# Designing a minibinder against the acetyltransferase YdaF

A protein surface that combines exposed strands with hydrophobic patches poses two chemical problems: a partner must satisfy backbone hydrogen-bonding groups while fitting its side chains among those already there. Here that surface belongs to the ribosomal N-acetyltransferase YdaF of Piscirickettsia salmonis, and the partner is a 93-residue minibinder. All structures and binding effects described here are computed, not measured.

Target sequence: MHADHLIGVFNISEIVRGCFQSAYLGYYAFEPFANQGYMTQGLRLLVEHAFNTLKLHRLEANIRPENNASSKLVKKVGFQKEGYSPNYLYLDGAWRDHERWAIIVSQK

Starting binder: QSYLSKAQERKKVLRENPALANKDSEGLASLQRAIESENPEDNRIFVVKIPEKDAKKGKGKLPKVEEVGLEAMSDKDFEAFARNLVKAFDAQQ

Predicted starting complex, target first:
Amino acid sequence: MHADHLIGVFNISEIVRGCFQSAYLGYYAFEPFANQGYMTQGLRLLVEHAFNTLKLHRLEANIRPENNASSKLVKKVGFQKEGYSPNYLYLDGAWRDHERWAIIVSQK
Amino acid sequence: QSYLSKAQERKKVLRENPALANKDSEGLASLQRAIESENPEDNRIFVVKIPEKDAKKGKGKLPKVEEVGLEAMSDKDFEAFARNLVKAFDAQQ
Repeated sequence: MHADHLIGVFNISEIVRGCFQSAYLGYYAFEPFANQGYMTQGLRLLVEHAFNTLKLHRLEANIRPENNASSKLVKKVGFQKEGYSPNYLYLDGAWRDHERWAIIVSQK
Repeated sequence: QSYLSKAQERKKVLRENPALANKDSEGLASLQRAIESENPEDNRIFVVKIPEKDAKKGKGKLPKVEEVGLEAMSDKDFEAFARNLVKAFDAQQ
């Protein structure tokens, strides 16, 4: 490989301005890099960009309850679980429950 | 010398990428929706990269996070992005 190695992707989706200044976070980590800390470091950089450059107040990630790798990732970065969304998203042949995790910019 | 914009050509290439049709992964499904969005200012895509030599050590330089624009990416970066999505899909089979 003569290019940088692609570890994963993030997307910041459906940005809503006005009184909300919030967006959804999506991501996918490529094997074999998923457990080497690169996504955690990348997500910290992304959150800094979202708050300081995109001027967002909040990022929200919706994570299936059984997806412990994802919840551990966002928890390490400072996301907090806010709630539970029954039948939130159609995945793997059914409407799946999700946990709602969010990170809120510090005031100052 | 295409009459389509570079972004439109690249969307066509990505529509045939099997990883983006993966309905079992919210992350990849979310990525596909952002790629197809008509509102790029509200749907921003970023890649995480490291130099290949640093990846083998398990320790290395901090990763880079770069915003992806389907128009603005170099041809090299787009080709690597598309190829790595196929590799990720194959690894999940």

The binder's first strand pairs with the target segment from Ile7 to Ile12, while its helices and loops touch the surrounding surface. Each trial mutates the reference, the best binder so far, which is initially the starting design.

## Trial 1: S30K+E52F+L62I

S30K+E52F+L62I is evaluated for binding, and the prediction is unfavorable. In the second helix, Lys30 gives up serine's hydrogen bond to target Asn11. Phe52 touches target His5 as glutamate did, and Ile62 reaches target Leu45. The lost bond may matter, but its effect is not isolated.

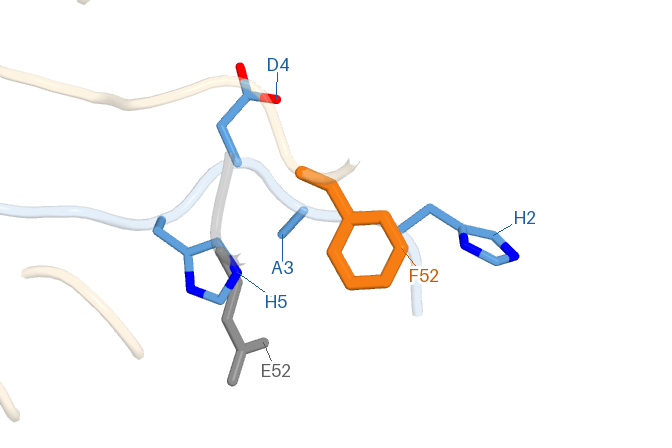
E52F near target Asp4 and His5, with the old side chain gray, the new one orange and target residues blue. Each close-up shows one of several predicted models, with close polar atoms joined by dashes; only those that persist from model to model count as bonds in the text.

## Trial 2: K64L

Carrying K64L, the binder is predicted to be about unchanged in binding. This loop position loses its salt bridge to target Asp4, but binder Lys49 forms one instead, which may compensate. The mutation is not kept.

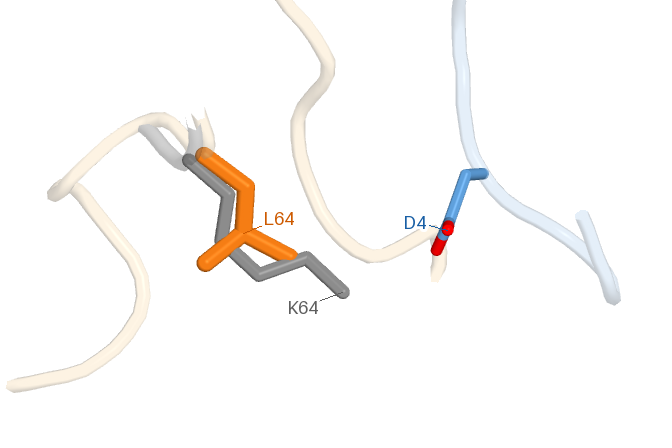
K64L beside target Asp4.

## Trial 3: D42V+I45Y+V48H

Predicted binding after D42V+I45Y+V48H is weaker. Val42 and His48 preserve their backbone hydrogen bonds, and Tyr45 meets target Asn11. His48 extends beyond valine's contacts to target Tyr38, Met39 and Gly42, perhaps burying a polar ring at a cost. Meanwhile, binder Leu31 and Ala34 lose contacts with the target strand.

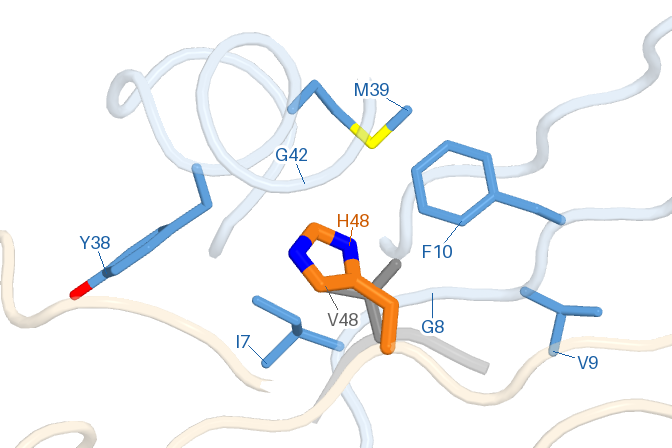
V48H among target Ile7, Phe10, Tyr38, Met39 and Gly42.

## Trial 4: S25M

The computed verdict on S25M is unfavorable. The loop serine only grazes target Tyr28 and Leu91, and methionine merely brushes Leu91. The larger hydrophobic side chain apparently finds nowhere to bury itself.

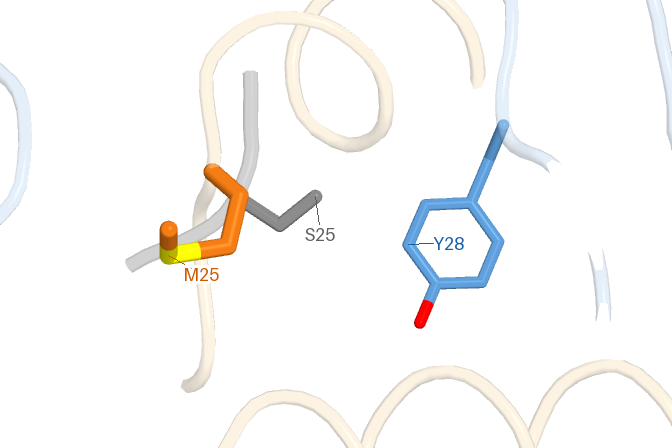
S25M near target Tyr28.

## Trial 5: L31Y

With L31Y, the binder is predicted to be severely impaired. Both side chains rest on target Val9, but binder Glu26 and Asn84 lose contacts elsewhere. Leucine's shape may suit this helical position better than a bulky, rigid ring.

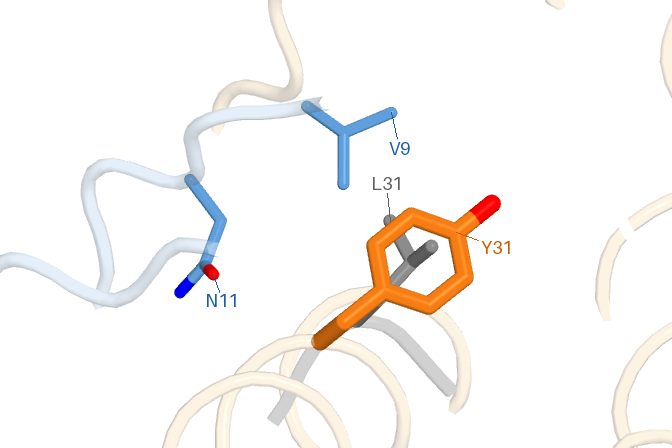
L31Y beside target Val9 and Asn11.

## Trial 6: E26V+R44L+F46Y

Binding after E26V+R44L+F46Y is expected to be weaker. Val26 loosens the loop's contact with target Leu91, while Leu44 reaches target Leu54. Tyr46 retains phenylalanine's packing on target Ile12, Leu46 and His49, and adds a hydrogen bond to His49. These gains do not rescue the combination.

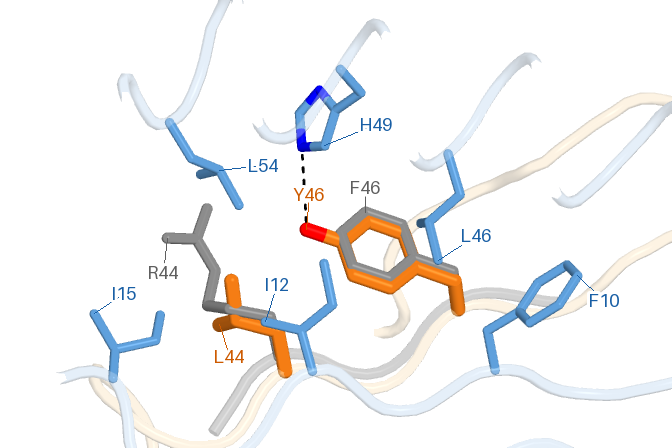
F46Y and R44L near target Ile12, Leu46, His49 and Leu54.

## Trial 7: N43S+F46M+I50V

For N43S+F46M+I50V, the prediction is strongly unfavorable. Ser43 loses asparagine's hydrogen bond to the backbone of target Glu14. Met46 trades contact with target Ile12 for Phe10, while Val50 keeps isoleucine's partners. Either strand mutation could be responsible, since one shortens a polar side chain and the other removes a ring.

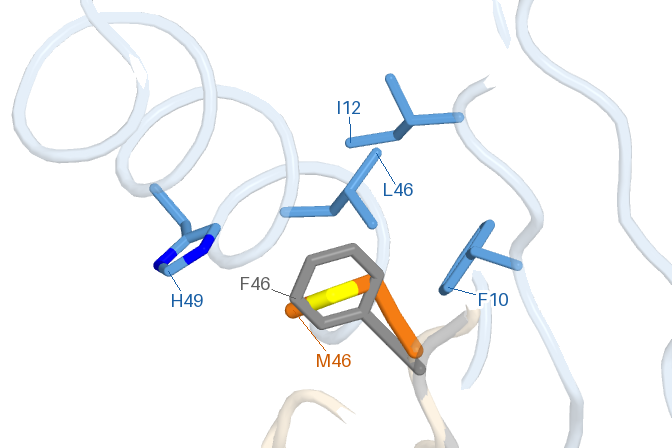
F46M among target Phe10, Ile12, Leu46 and His49.

## Trial 8: S2E

Carrying S2E, the binder is essentially unchanged in predicted binding. Neither residue makes lasting contact with the target, so the added charge probably has little to act on. The reference stays.

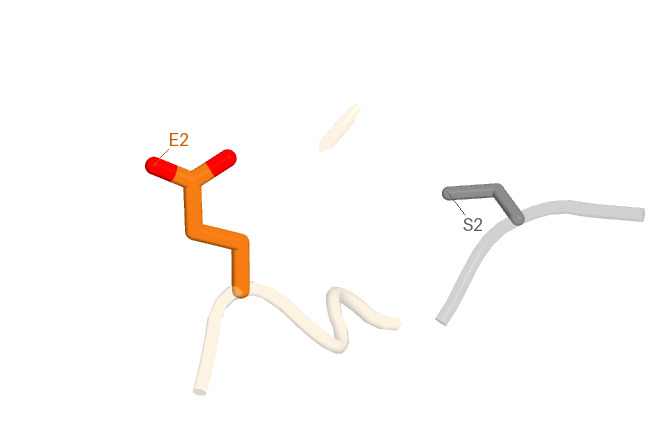
S2E, with no target residue close enough to draw.

## Trial 9: G27A

Modelled binding after G27A is weaker. Both residues barely reach target Tyr27 and Tyr28, but neighboring binder Glu26 loses contact with target Leu91. The loop may need a backbone conformation that glycine adopts more readily.

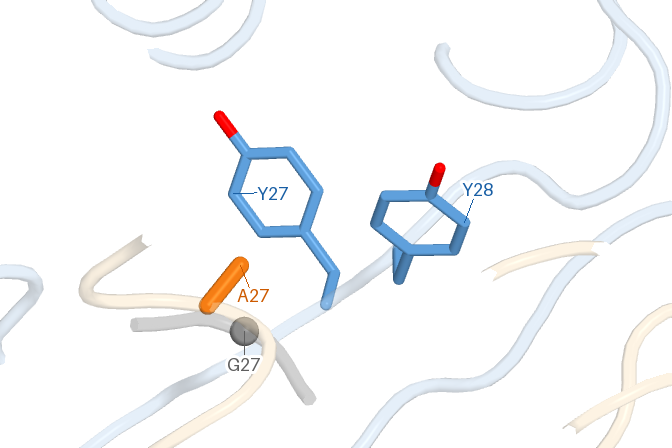
G27A beside target Tyr27 and Tyr28.

## Trial 10: N43Y

N43Y is predicted to be highly unfavorable. Tyrosine lies against target Asn11, abandoning the contact with Ser13 and the hydrogen bond to the Glu14 backbone. Serine also lost that bond in trial 7, suggesting that asparagine's amide secures this end of the strand.

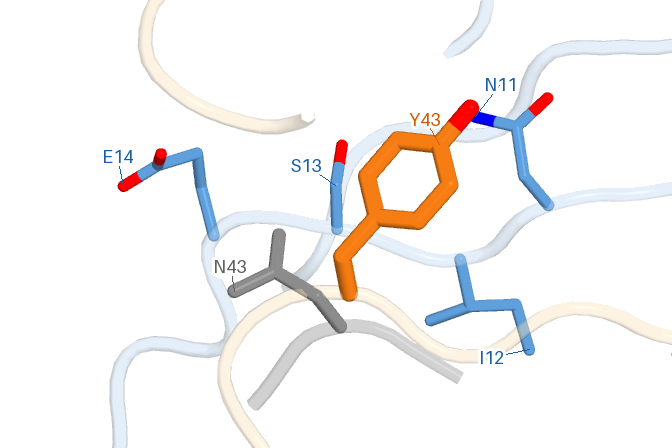
N43Y beside target Asn11, Ser13 and Glu14.

## Trial 11: D24S+S30P+L31I

With D24S+S30P+L31I, the binder is impaired in computed binding. Ser24 removes a like-charge pairing with target Asp92, but also the packing there. Pro30 loses the hydrogen bond to target Asn11, and Ile31 loses contact with target Val9. Proline and β-branched isoleucine may also disturb the second helix.

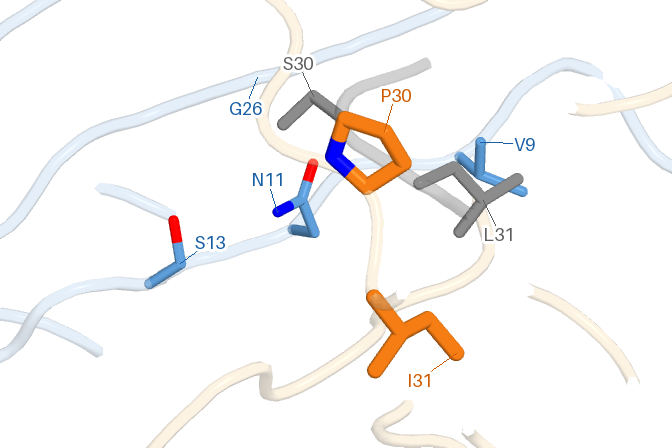
S30P and L31I near target Val9 and Asn11.

## Trial 12: F81R

Predicted binding after F81R is weaker. In the fourth helix, phenylalanine lightly touches target Leu6 and Val9, whereas arginine makes no stable contact. A charge is probably ill suited to these hydrophobic surroundings.

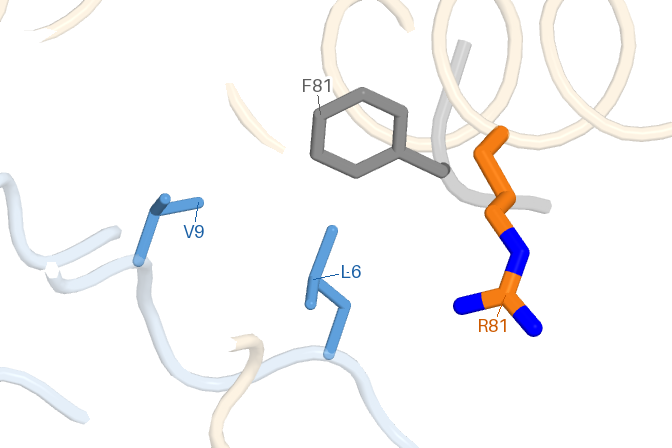
F81R near target Leu6 and Val9.

## Trial 13: A34G

The modelled effect of A34G is unfavorable. Removing the methyl group ends packing on target Asn11, and binder Asp42 and Asn43 lose hydrogen bonds to the target backbone. Alanine may stabilize its helix while setting the spacing against the target.

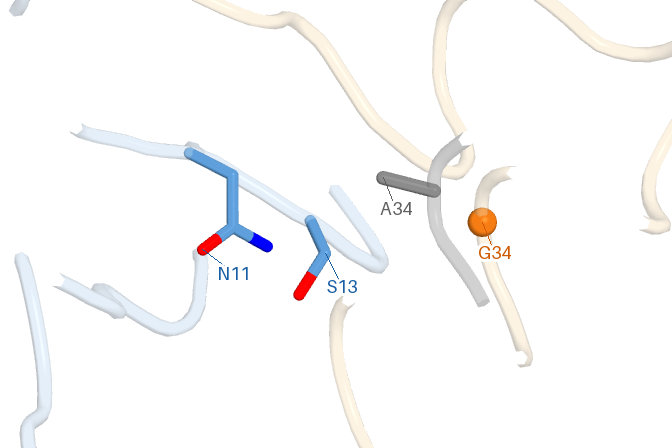
A34G beside target Asn11 and Ser13.

## Trial 14: N84L

Carrying N84L, the binder is improved in predicted binding. Position 84, in the fourth helix, still rests on target Leu6, and binder Leu85 now joins it. Replacing an amide with a hydrocarbon probably makes this contact cheaper to shield from water. This design becomes the reference.

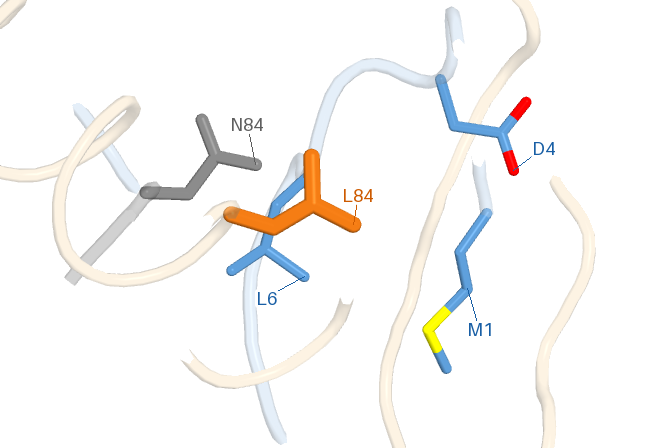
N84L near target Met1, Asp4 and Leu6.

## Trial 15: E26D+R33K+E67L

Binding after E26D+R33K+E67L is predicted to be stronger. Asp26 exchanges glutamate's contacts with target Leu91 and His98 for packing on Arg64, while Lys33 makes no lasting contact. In the second strand, Leu67 reaches target Leu45 and Leu46, which glutamate did not engage. That hydrophobic match is a plausible cause, but the binder also shifts, and no mutation is tested alone. All three join N84L in the reference.

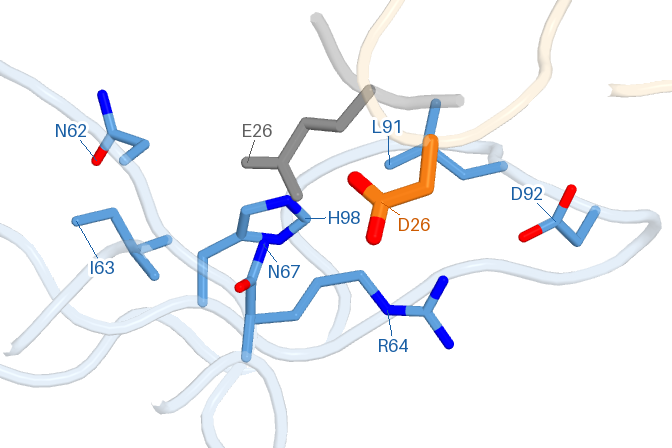
E26D near target Arg64, Leu91 and His98.

## Trial 16: K11I+D24K+D42T

The prediction for K11I+D24K+D42T is unfavorable. Position 11 remains out of contact. Lys24 loses the backbone hydrogen bond to target Asp92, despite offering an opposite charge. Thr42 keeps its backbone bonds but stops packing on target Ile15. Either loss could contribute.

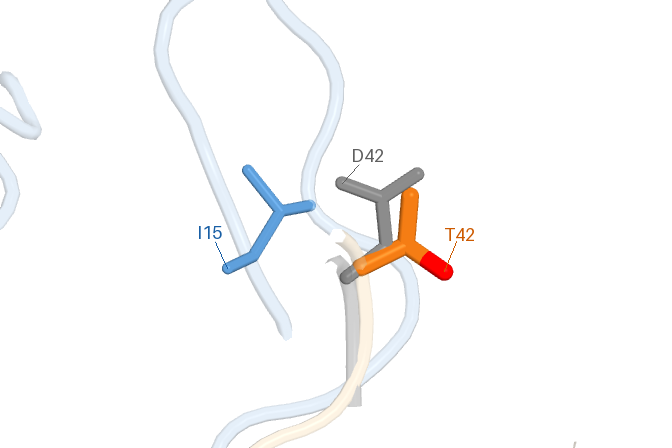
D42T beside target Ile15.

## Trial 17: D26Q+K49V+Q92W

With D26Q+K49V+Q92W, the binder is expected to be impaired. Gln26 touches target Arg64 and Leu91 but removes a negative charge near the arginine. Val49 loosens the contact with target His5, and Trp92, like glutamine, only skims target Tyr28. Binder Asp24 also loses its backbone bond to target Asp92.

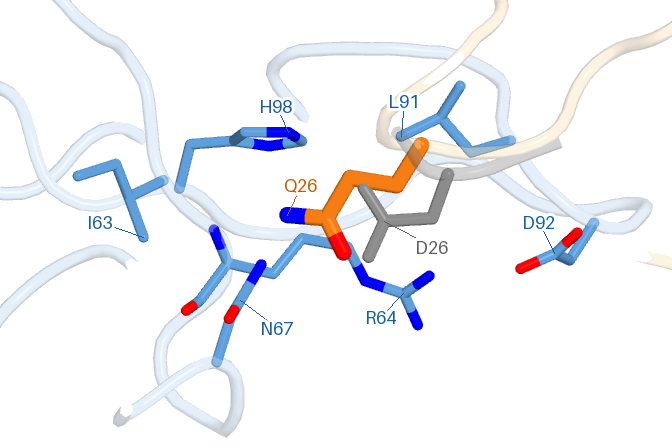
D26Q near target Arg64, Leu91 and Asp92.

## Trial 18: A34R+P63V+L85S

Computed binding after A34R+P63V+L85S is much weaker. Arg34 adds a hydrogen bond to target Ser13 and a salt bridge to Glu14, and Val63 engages target Tyr38 and Gln41. However, Ser85 largely gives up leucine's packing on target Phe30, and binder Asp42 loses its backbone bonds to target Glu14 and Ile15. These losses apparently outweigh the new contacts.

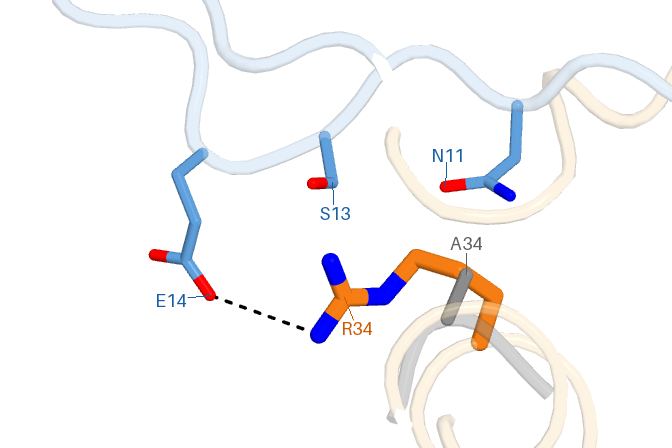
A34R beside target Asn11, Ser13 and Glu14.

## Trial 19: D42S+L62T+D77L

D42S+L62T+D77L is predicted to be roughly neutral. Ser42 preserves aspartate's contacts with target Glu14 and Ile15, and Thr62 loses packing on target Tyr38. Leu77 trades a hydrogen bond to target His5 for packing on Leu6. Gains and losses may cancel, and the reference stays.

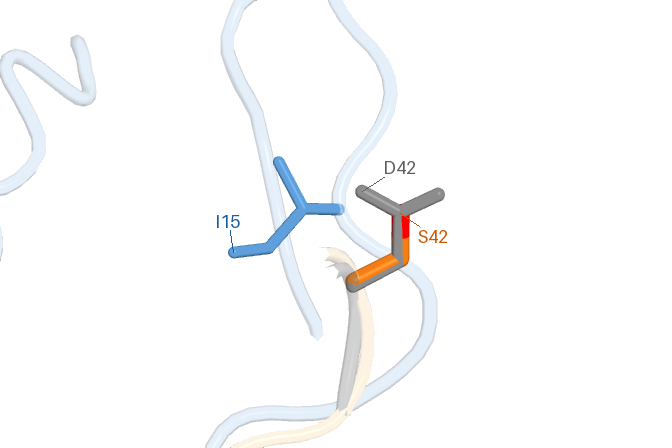
D42S beside target Ile15.

## The resulting design

The best design is that of trial 15, carrying E26D+R33K+E67L+N84L. It is predicted to bind far better than the starting binder, and its modelled interface is confident.

Final binder: QSYLSKAQERKKVLRENPALANKDSDGLASLQKAIESENPEDNRIFVVKIPEKDAKKGKGKLPKVELVGLEAMSDKDFEAFARLLVKAFDAQQ

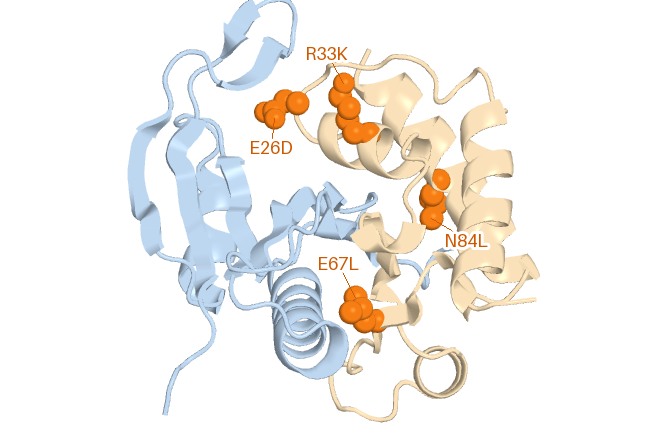
The final complex, with the target pale blue, the binder pale orange and the mutated side chains as orange spheres.

## What this target wants

The predictions favor an extended backbone pairing, through binder positions 42, 44, 46, 48 and 50, with the target stretch from His5 to Ile15. Along it, they support Asn43 for bonding to the target Glu14 backbone. Hydrophobic Phe46, Val48 and Ile50 cover target Ile12, Phe10 and Ile7, although their replacements were tested only in combinations.

Beside the strand, the predictions favor nonpolar side chains. Binder Phe81, Leu84 and Leu85 together cover target Leu6, Val9 and Phe30, with Leu84 the one individually demonstrated gain in the models. Binder Leu67 against target Leu45 and Leu46 is a likely further benefit. The second helix appears to need a close fit, with Leu31 on target Val9, and small Ala34 and hydrogen-bonding Ser30 at target Asn11. The preceding loop fares better with Gly27.

The predictions argue against tyrosine at binder positions 31 and 43, a positive charge at 81, and new contacts that come at the expense of the backbone pairing.